# A helical minibinder against a tail fiber assembly protein

We begin with a 71-residue minibinder, two helices joined by a loop, set against a tail fiber assembly protein from Enterobacteriaceae. Every structure and every effect on binding described here is predicted by computation, and none is measured.

The target: MSDYYYSFKEKGFFWQPDTKSGDYPDDLIPLTDEHYRELMRGQVDGKYIEHRKGGPVLVEHREYTPEELAAQAEARKAELLAEAESVIAPLARAVKLNIATDEEIKRLEAWELYSVLVNRVDTSNPEWPEQPV

The starting binder: QINLFFLFSKFLQEILSELRAKLSGLPPDARKRYEEKVKEILYKLLDLFDEWIERHKRRRRRRRRRWWRWR

The binder's first helix rests Phe5 and Phe6 on the target strand around Phe13, Phe14 and Trp15, then runs past target Gln43 and Tyr48 toward the helix bearing Glu68. The second helix returns along target Val44, Met40 and Arg37. We compare each mutant with the reference, the best design up to that point.

## Contacts along both helices

With Leu12Phe + Lys57Arg + Arg60His, predicted affinity rises, and this mutant becomes the reference. In the first helix, Leu12 only grazes the target, whereas the larger Phe12 packs against target Met40 and Val44. In the second, Arg57 keeps the lysine's salt bridge to target Asp3 and adds one to Asp33, while His60 gives up the arginine's hydrogen bond to target Gln16. Better hydrophobic filling and charge pairing may both help, but we cannot divide the credit.

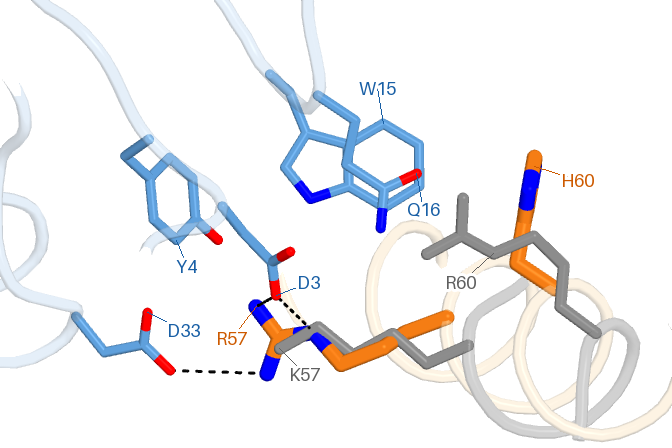
Lys57Arg and Arg60His near target Asp3, Trp15, Gln16 and Asp33, with old side chains gray, new ones orange and target residues blue. Dashes in these pictures mark polar contacts in a single prediction; the text goes by what most predictions agree on, which may be fewer bonds.

Ala21Asp is computed to be unfavorable. Near the end of the first helix, the alanine packs against target Glu68; the aspartate finds no lasting partner, and neighboring binder residues lose their hydrogen bonds to target Glu68 and Gln72. A charged group probably fits poorly where a methyl sits so close to the target.

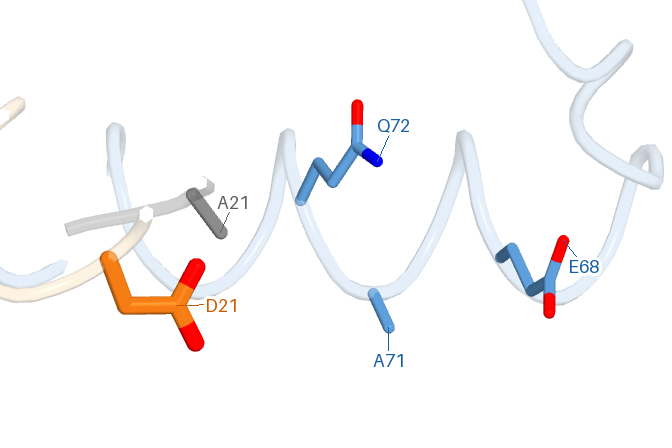
Ala21Asp with target Glu68, Ala71 and Gln72.

Phe6Leu leaves predicted binding essentially unchanged. The leucine loses the ring's contact with target Glu10 but still covers Gly12 and Phe14, and its backbone hydrogen-bonds to target Phe13. An aromatic ring seems optional here, though the reference keeps it.

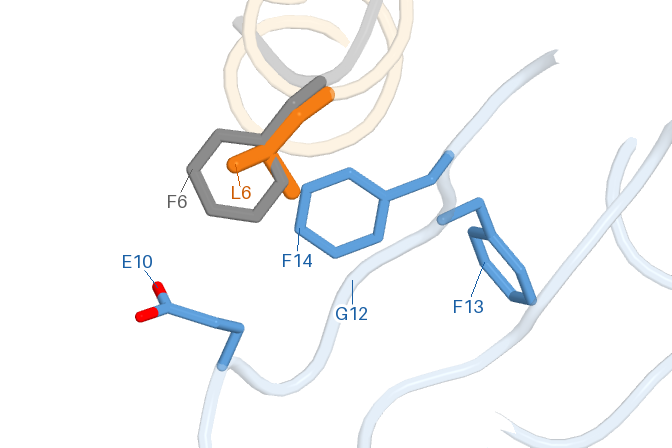
Phe6Leu with target Glu10, Gly12, Phe13 and Phe14.

Gln13Arg is less likely to bind, by the model. The glutamine lightly brushes target Lys11, Ile49, His51 and their neighbors. Arginine gains a hydrogen bond to the backbone of target Lys11, but binder Lys10 loses its bonds to the backbone of target Glu10 and Lys11. The longer, positive side chain may be crowding its neighbor out.

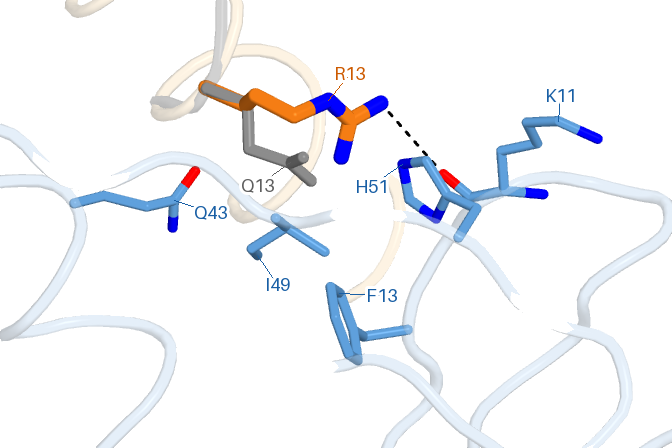
Gln13Arg with target Lys11, Phe13, Gln43, Ile49 and His51.

## The surface around target Gly46 and Tyr48

For Arg20Trp + Lys22Ala + Gly25Lys, all late in the first helix, predicted affinity is lower. Trp20 keeps the arginine's hydrogen bond to the backbone of target Gln43 and gains packing on Val44, but loses Lys47 and Tyr48. Ala22 gives up the lysine's contact with target Ala71, and Lys25 finds no partner where glycine skims target Gln72 and Arg76. This mutant alone cannot tell us which substitution is responsible.

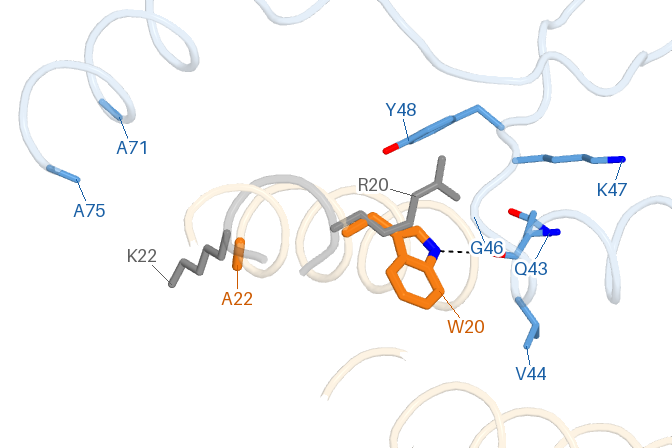
Arg20Trp and Lys22Ala with target Gln43, Val44, Gly46, Tyr48, Ala71 and Ala75.

Arg20Trp by itself is computed to be favorable, and we carry it forward. The tryptophan again trades a hydrogen bond to the backbone of target Lys47 for packing on Val44, but now it also retains Tyr48, along with Gly46 and the bond to Gln43. An indole plausibly suits this spot because it offers both a broad nonpolar face and a hydrogen-bond donor. We can infer that the previous loss involves Lys22Ala, Gly25Lys or both.

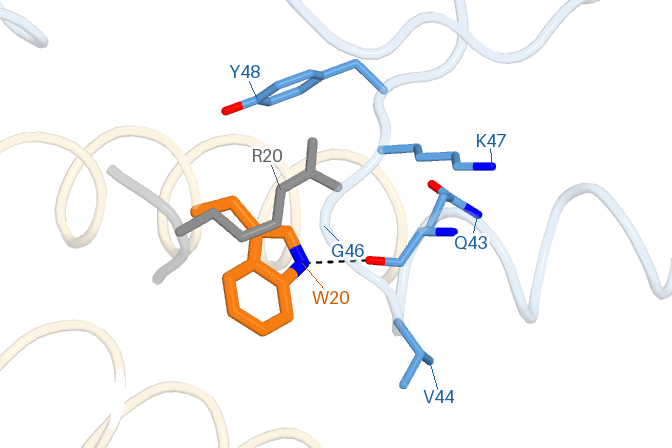
Arg20Trp with target Gln43, Val44, Gly46, Lys47 and Tyr48.

## From the aromatic cluster to the connecting loop

Predicted binding is about the same with Phe5Ile, so the phenylalanine stays. At the start of the first helix, both side chains contact target Tyr4, Phe13, Phe14, Trp15 and Tyr36. This aromatic cluster appears to accept either kind of bulky hydrophobe.

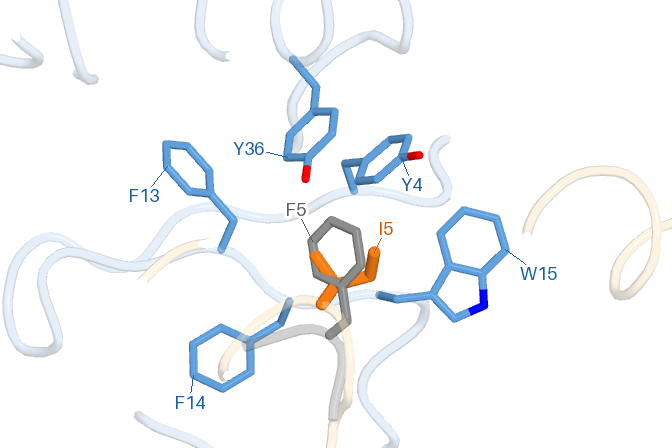
Phe5Ile with target Tyr4, Phe13, Phe14, Trp15 and Tyr36.

With Ile2Ser + Ala21Asp, predicted affinity falls sharply. Binder position 2 has no steady contact in either form. In the current reference, Ala21 packs on target Tyr64 and its backbone bonds to Gln72. Asp21 instead forms hydrogen bonds to target Tyr48 and Tyr64 and a salt bridge to Arg62, while binder Lys22 leaves target Ala75. We may suspect the aspartate, given its earlier result, but Ile2Ser is not ruled out.

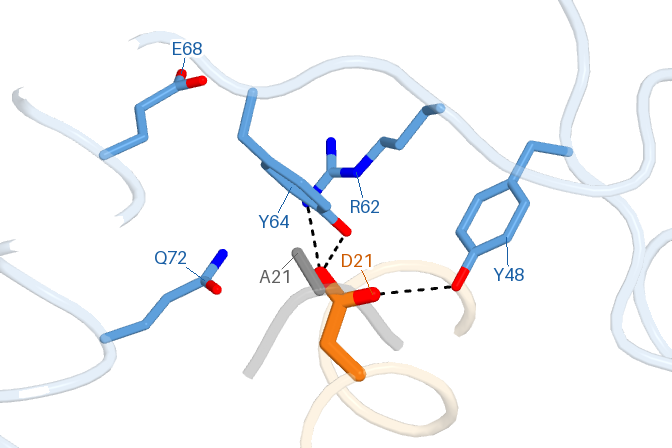
Ala21Asp with target Tyr48, Arg62, Tyr64, Glu68 and Gln72.

Leu16Tyr + Leu26Glu + Pro27Met is far less likely to bind, by the model. In the reference, Leu16 in the first helix packs against target Gln43 and Val44, while the loop sets Leu26 on target Ala75 and Glu79, and Pro27 on Glu79. The mutant cannot be placed reliably on the target, so we have no new contacts to interpret. Crowding by tyrosine, repulsion between glutamates and a looser loop are all possibilities.

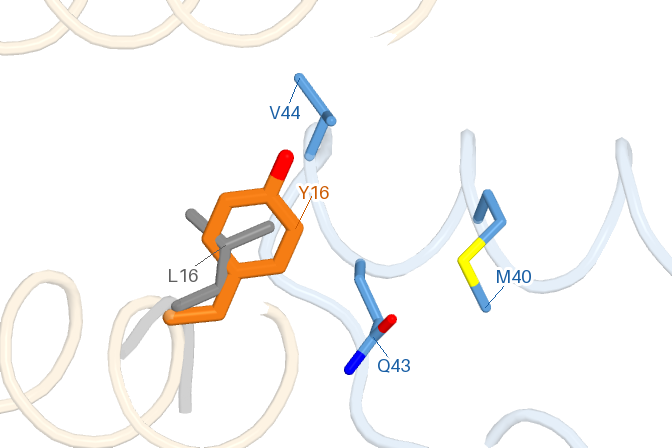
Leu16Tyr with target Met40, Gln43 and Val44.

## Beside target Met40, Trp15 and Tyr64

Predicted binding is improved by Ser9Thr + His56Met, which gives us a new reference. In the first helix, Thr9 loses the serine's hydrogen bond to the backbone of target Phe13, but still packs on that residue and now reaches Met40. In the second, Met56 lies against target Trp15 as the histidine does, and binder Arg57 gains a hydrogen bond to target Tyr4. Both substitutions add nonpolar character beside hydrophobic residues, which may explain the gain, though neither is tested alone.

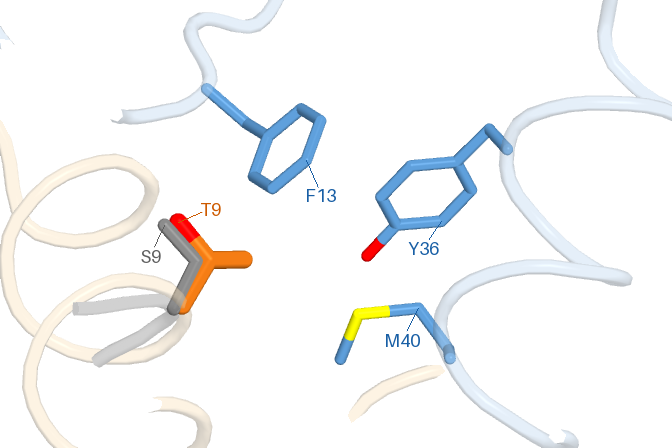
Ser9Thr with target Phe13, Tyr36 and Met40.

When Ala21Asp is made alone on this reference, predicted affinity is much lower. Aspartate bonds to target Tyr48 and forms a salt bridge with Arg62, but loses the alanine's packing on Tyr64. Binder Trp20 also comes off target Tyr48, and Lys22 off Ala75. Since aspartate fares poorly with or without a salt bridge, the likely problem is fitting a larger, charged group into a close contact.

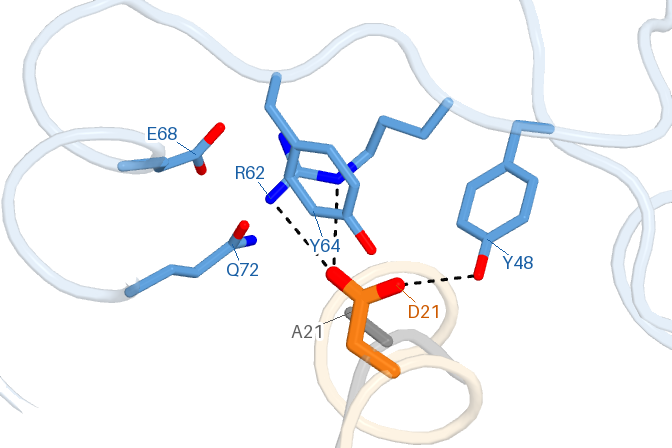
Ala21Asp with target Tyr48, Arg62, Tyr64, Glu68 and Gln72.

## Polar positions and the second helix

Gln13Glu is computed to be roughly neutral and is not kept. Glutamate loses the glutamine's hydrogen bond to the backbone of target Lys11, but retains Ile49 and the bond to His51, and adds packing on Gln43. Unlike arginine, it preserves the size of the side chain, which may be why it is tolerated.

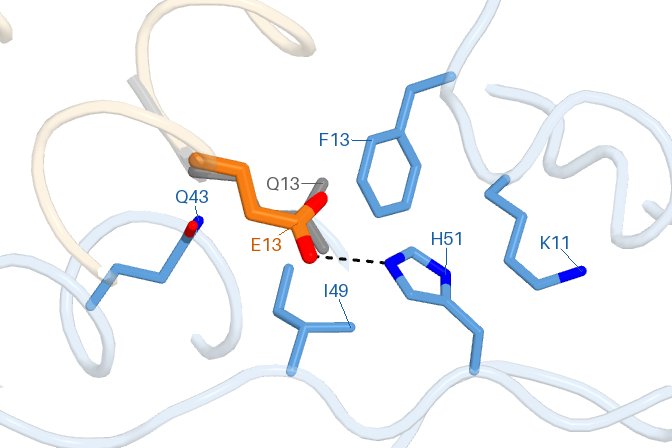
Gln13Glu with target Lys11, Phe13, Gln43, Ile49 and His51.

Tyr43Gln, in the second helix, leaves predicted affinity about level, and the tyrosine remains. Its ring packs on target Val44 and it hydrogen-bonds to Asp45, whereas glutamine makes only glancing contact with target Arg41 and Val44. Those tyrosine contacts apparently contribute little.

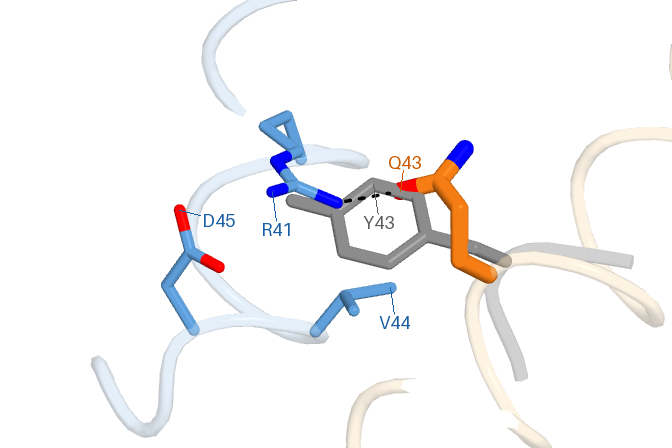
Tyr43Gln with target Arg41, Val44 and Asp45.

Phe49His, further along that helix, is about as likely to bind as the reference, by the model. Histidine turns a faint contact with target Tyr36 into a hydrogen bond, perhaps gaining no more than it costs to shed water. We stay with phenylalanine.

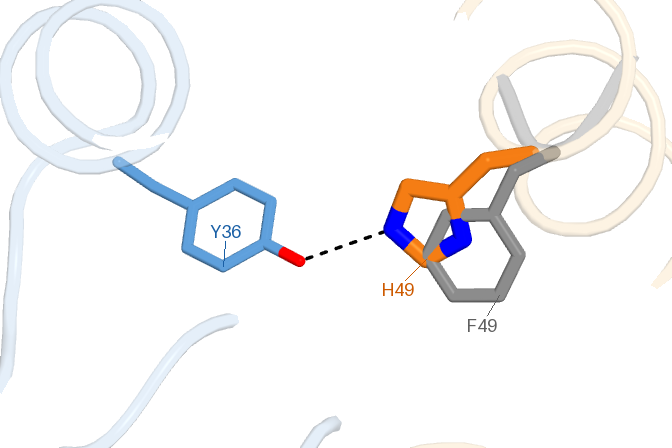
Phe49His with target Tyr36.

For Gln13Glu + Arg59Glu, predicted binding is effectively unchanged, and neither substitution is retained. Glu13 again contacts target Gln43, Ile49 and His51. Position 59, late in the second helix, has no persistent partner with either charge, consistent with the lack of effect.

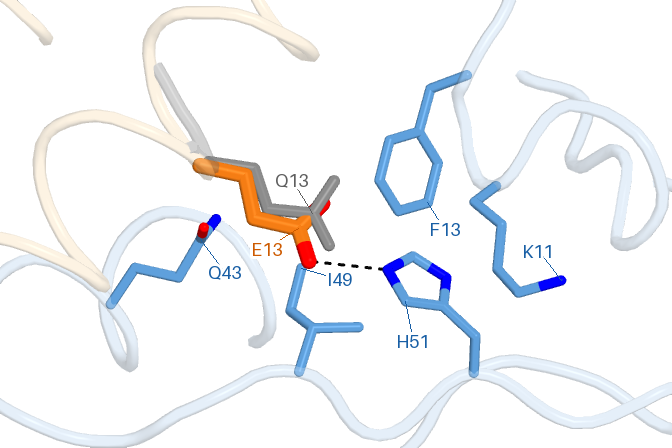
Gln13Glu with target Lys11, Phe13, Gln43, Ile49 and His51.

Lys37Glu makes no appreciable difference to predicted affinity, so the reference stands. This second-helix position makes no steady contact with the target before or after the charge reversal.

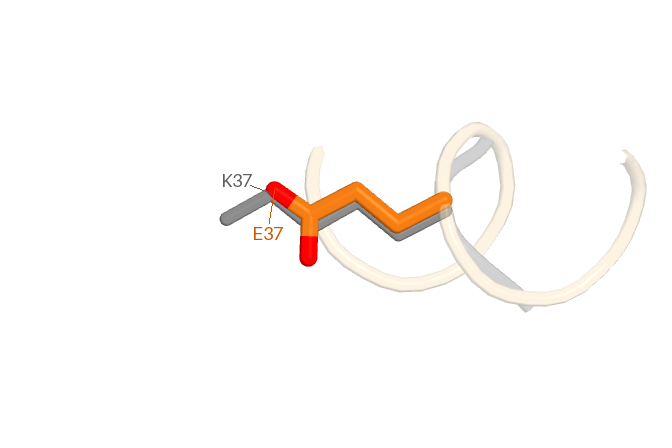
Lys37Glu, with no target residue near enough to draw.

With Lys10Pro + Leu46Val, predicted binding is greatly reduced. Proline only rests against target Lys11, losing the lysine's hydrogen bonds to the backbone of Glu10 and Lys11. In the second helix, the shorter Val46 keeps target Met40 but loses Arg41. The binder shifts, and its Phe12 comes away from target Met40, Gln43 and Val44. Proline lacks the backbone NH that a helix needs, so a distorted first helix is plausible, but the valine may contribute too.

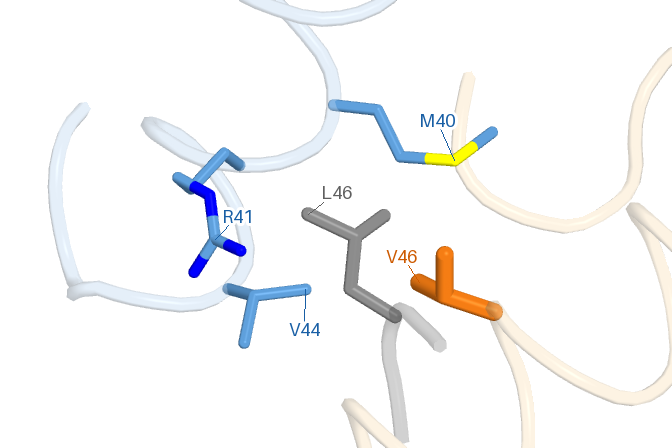
Leu46Val with target Met40, Arg41 and Val44.

## What this target wants

The best design carries Ser9Thr + Leu12Phe + Arg20Trp + His56Met + Lys57Arg + Arg60His. Its predicted affinity is far higher than that of the starting binder, and its interface is modelled with confidence.

Its sequence: QINLFFLFTKFFQEILSELWAKLSGLPPDARKRYEEKVKEILYKLLDLFDEWIERMRRRHRRRRRRWWRWR

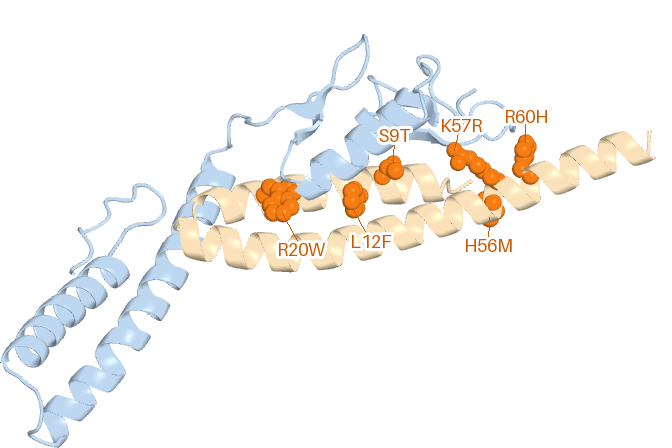
The final complex, with the target pale blue, the binder pale orange and side chains that differ from the start as orange spheres.

The predictions favor a largely nonpolar face on the first helix. Binder positions 5 and 6 take bulky hydrophobes, aromatic or aliphatic, against the target strand around Phe14. Thr9, Phe12 and Leu16 cover the target's Met40, Gln43 and Val44 between them. Tryptophan at binder position 20, spanning target Val44, Gly46 and Tyr48, is the one gain traced to a single substitution. Position 21 favors small, uncharged alanine, and position 13 accepts glutamine or glutamate.

On the second helix, the favored design places Met56 on target Trp15 and Arg57 between target Asp3 and Asp33, although each arrives with other substitutions. Binder positions 37, 43, 49 and 59 tolerate the changes tried.

The predictions argue against aspartate at binder position 21 and arginine at 13, even when they make new polar contacts. Less certainly, they discourage proline within the first helix and the combined changes around Leu16, Lys22 and the connecting loop.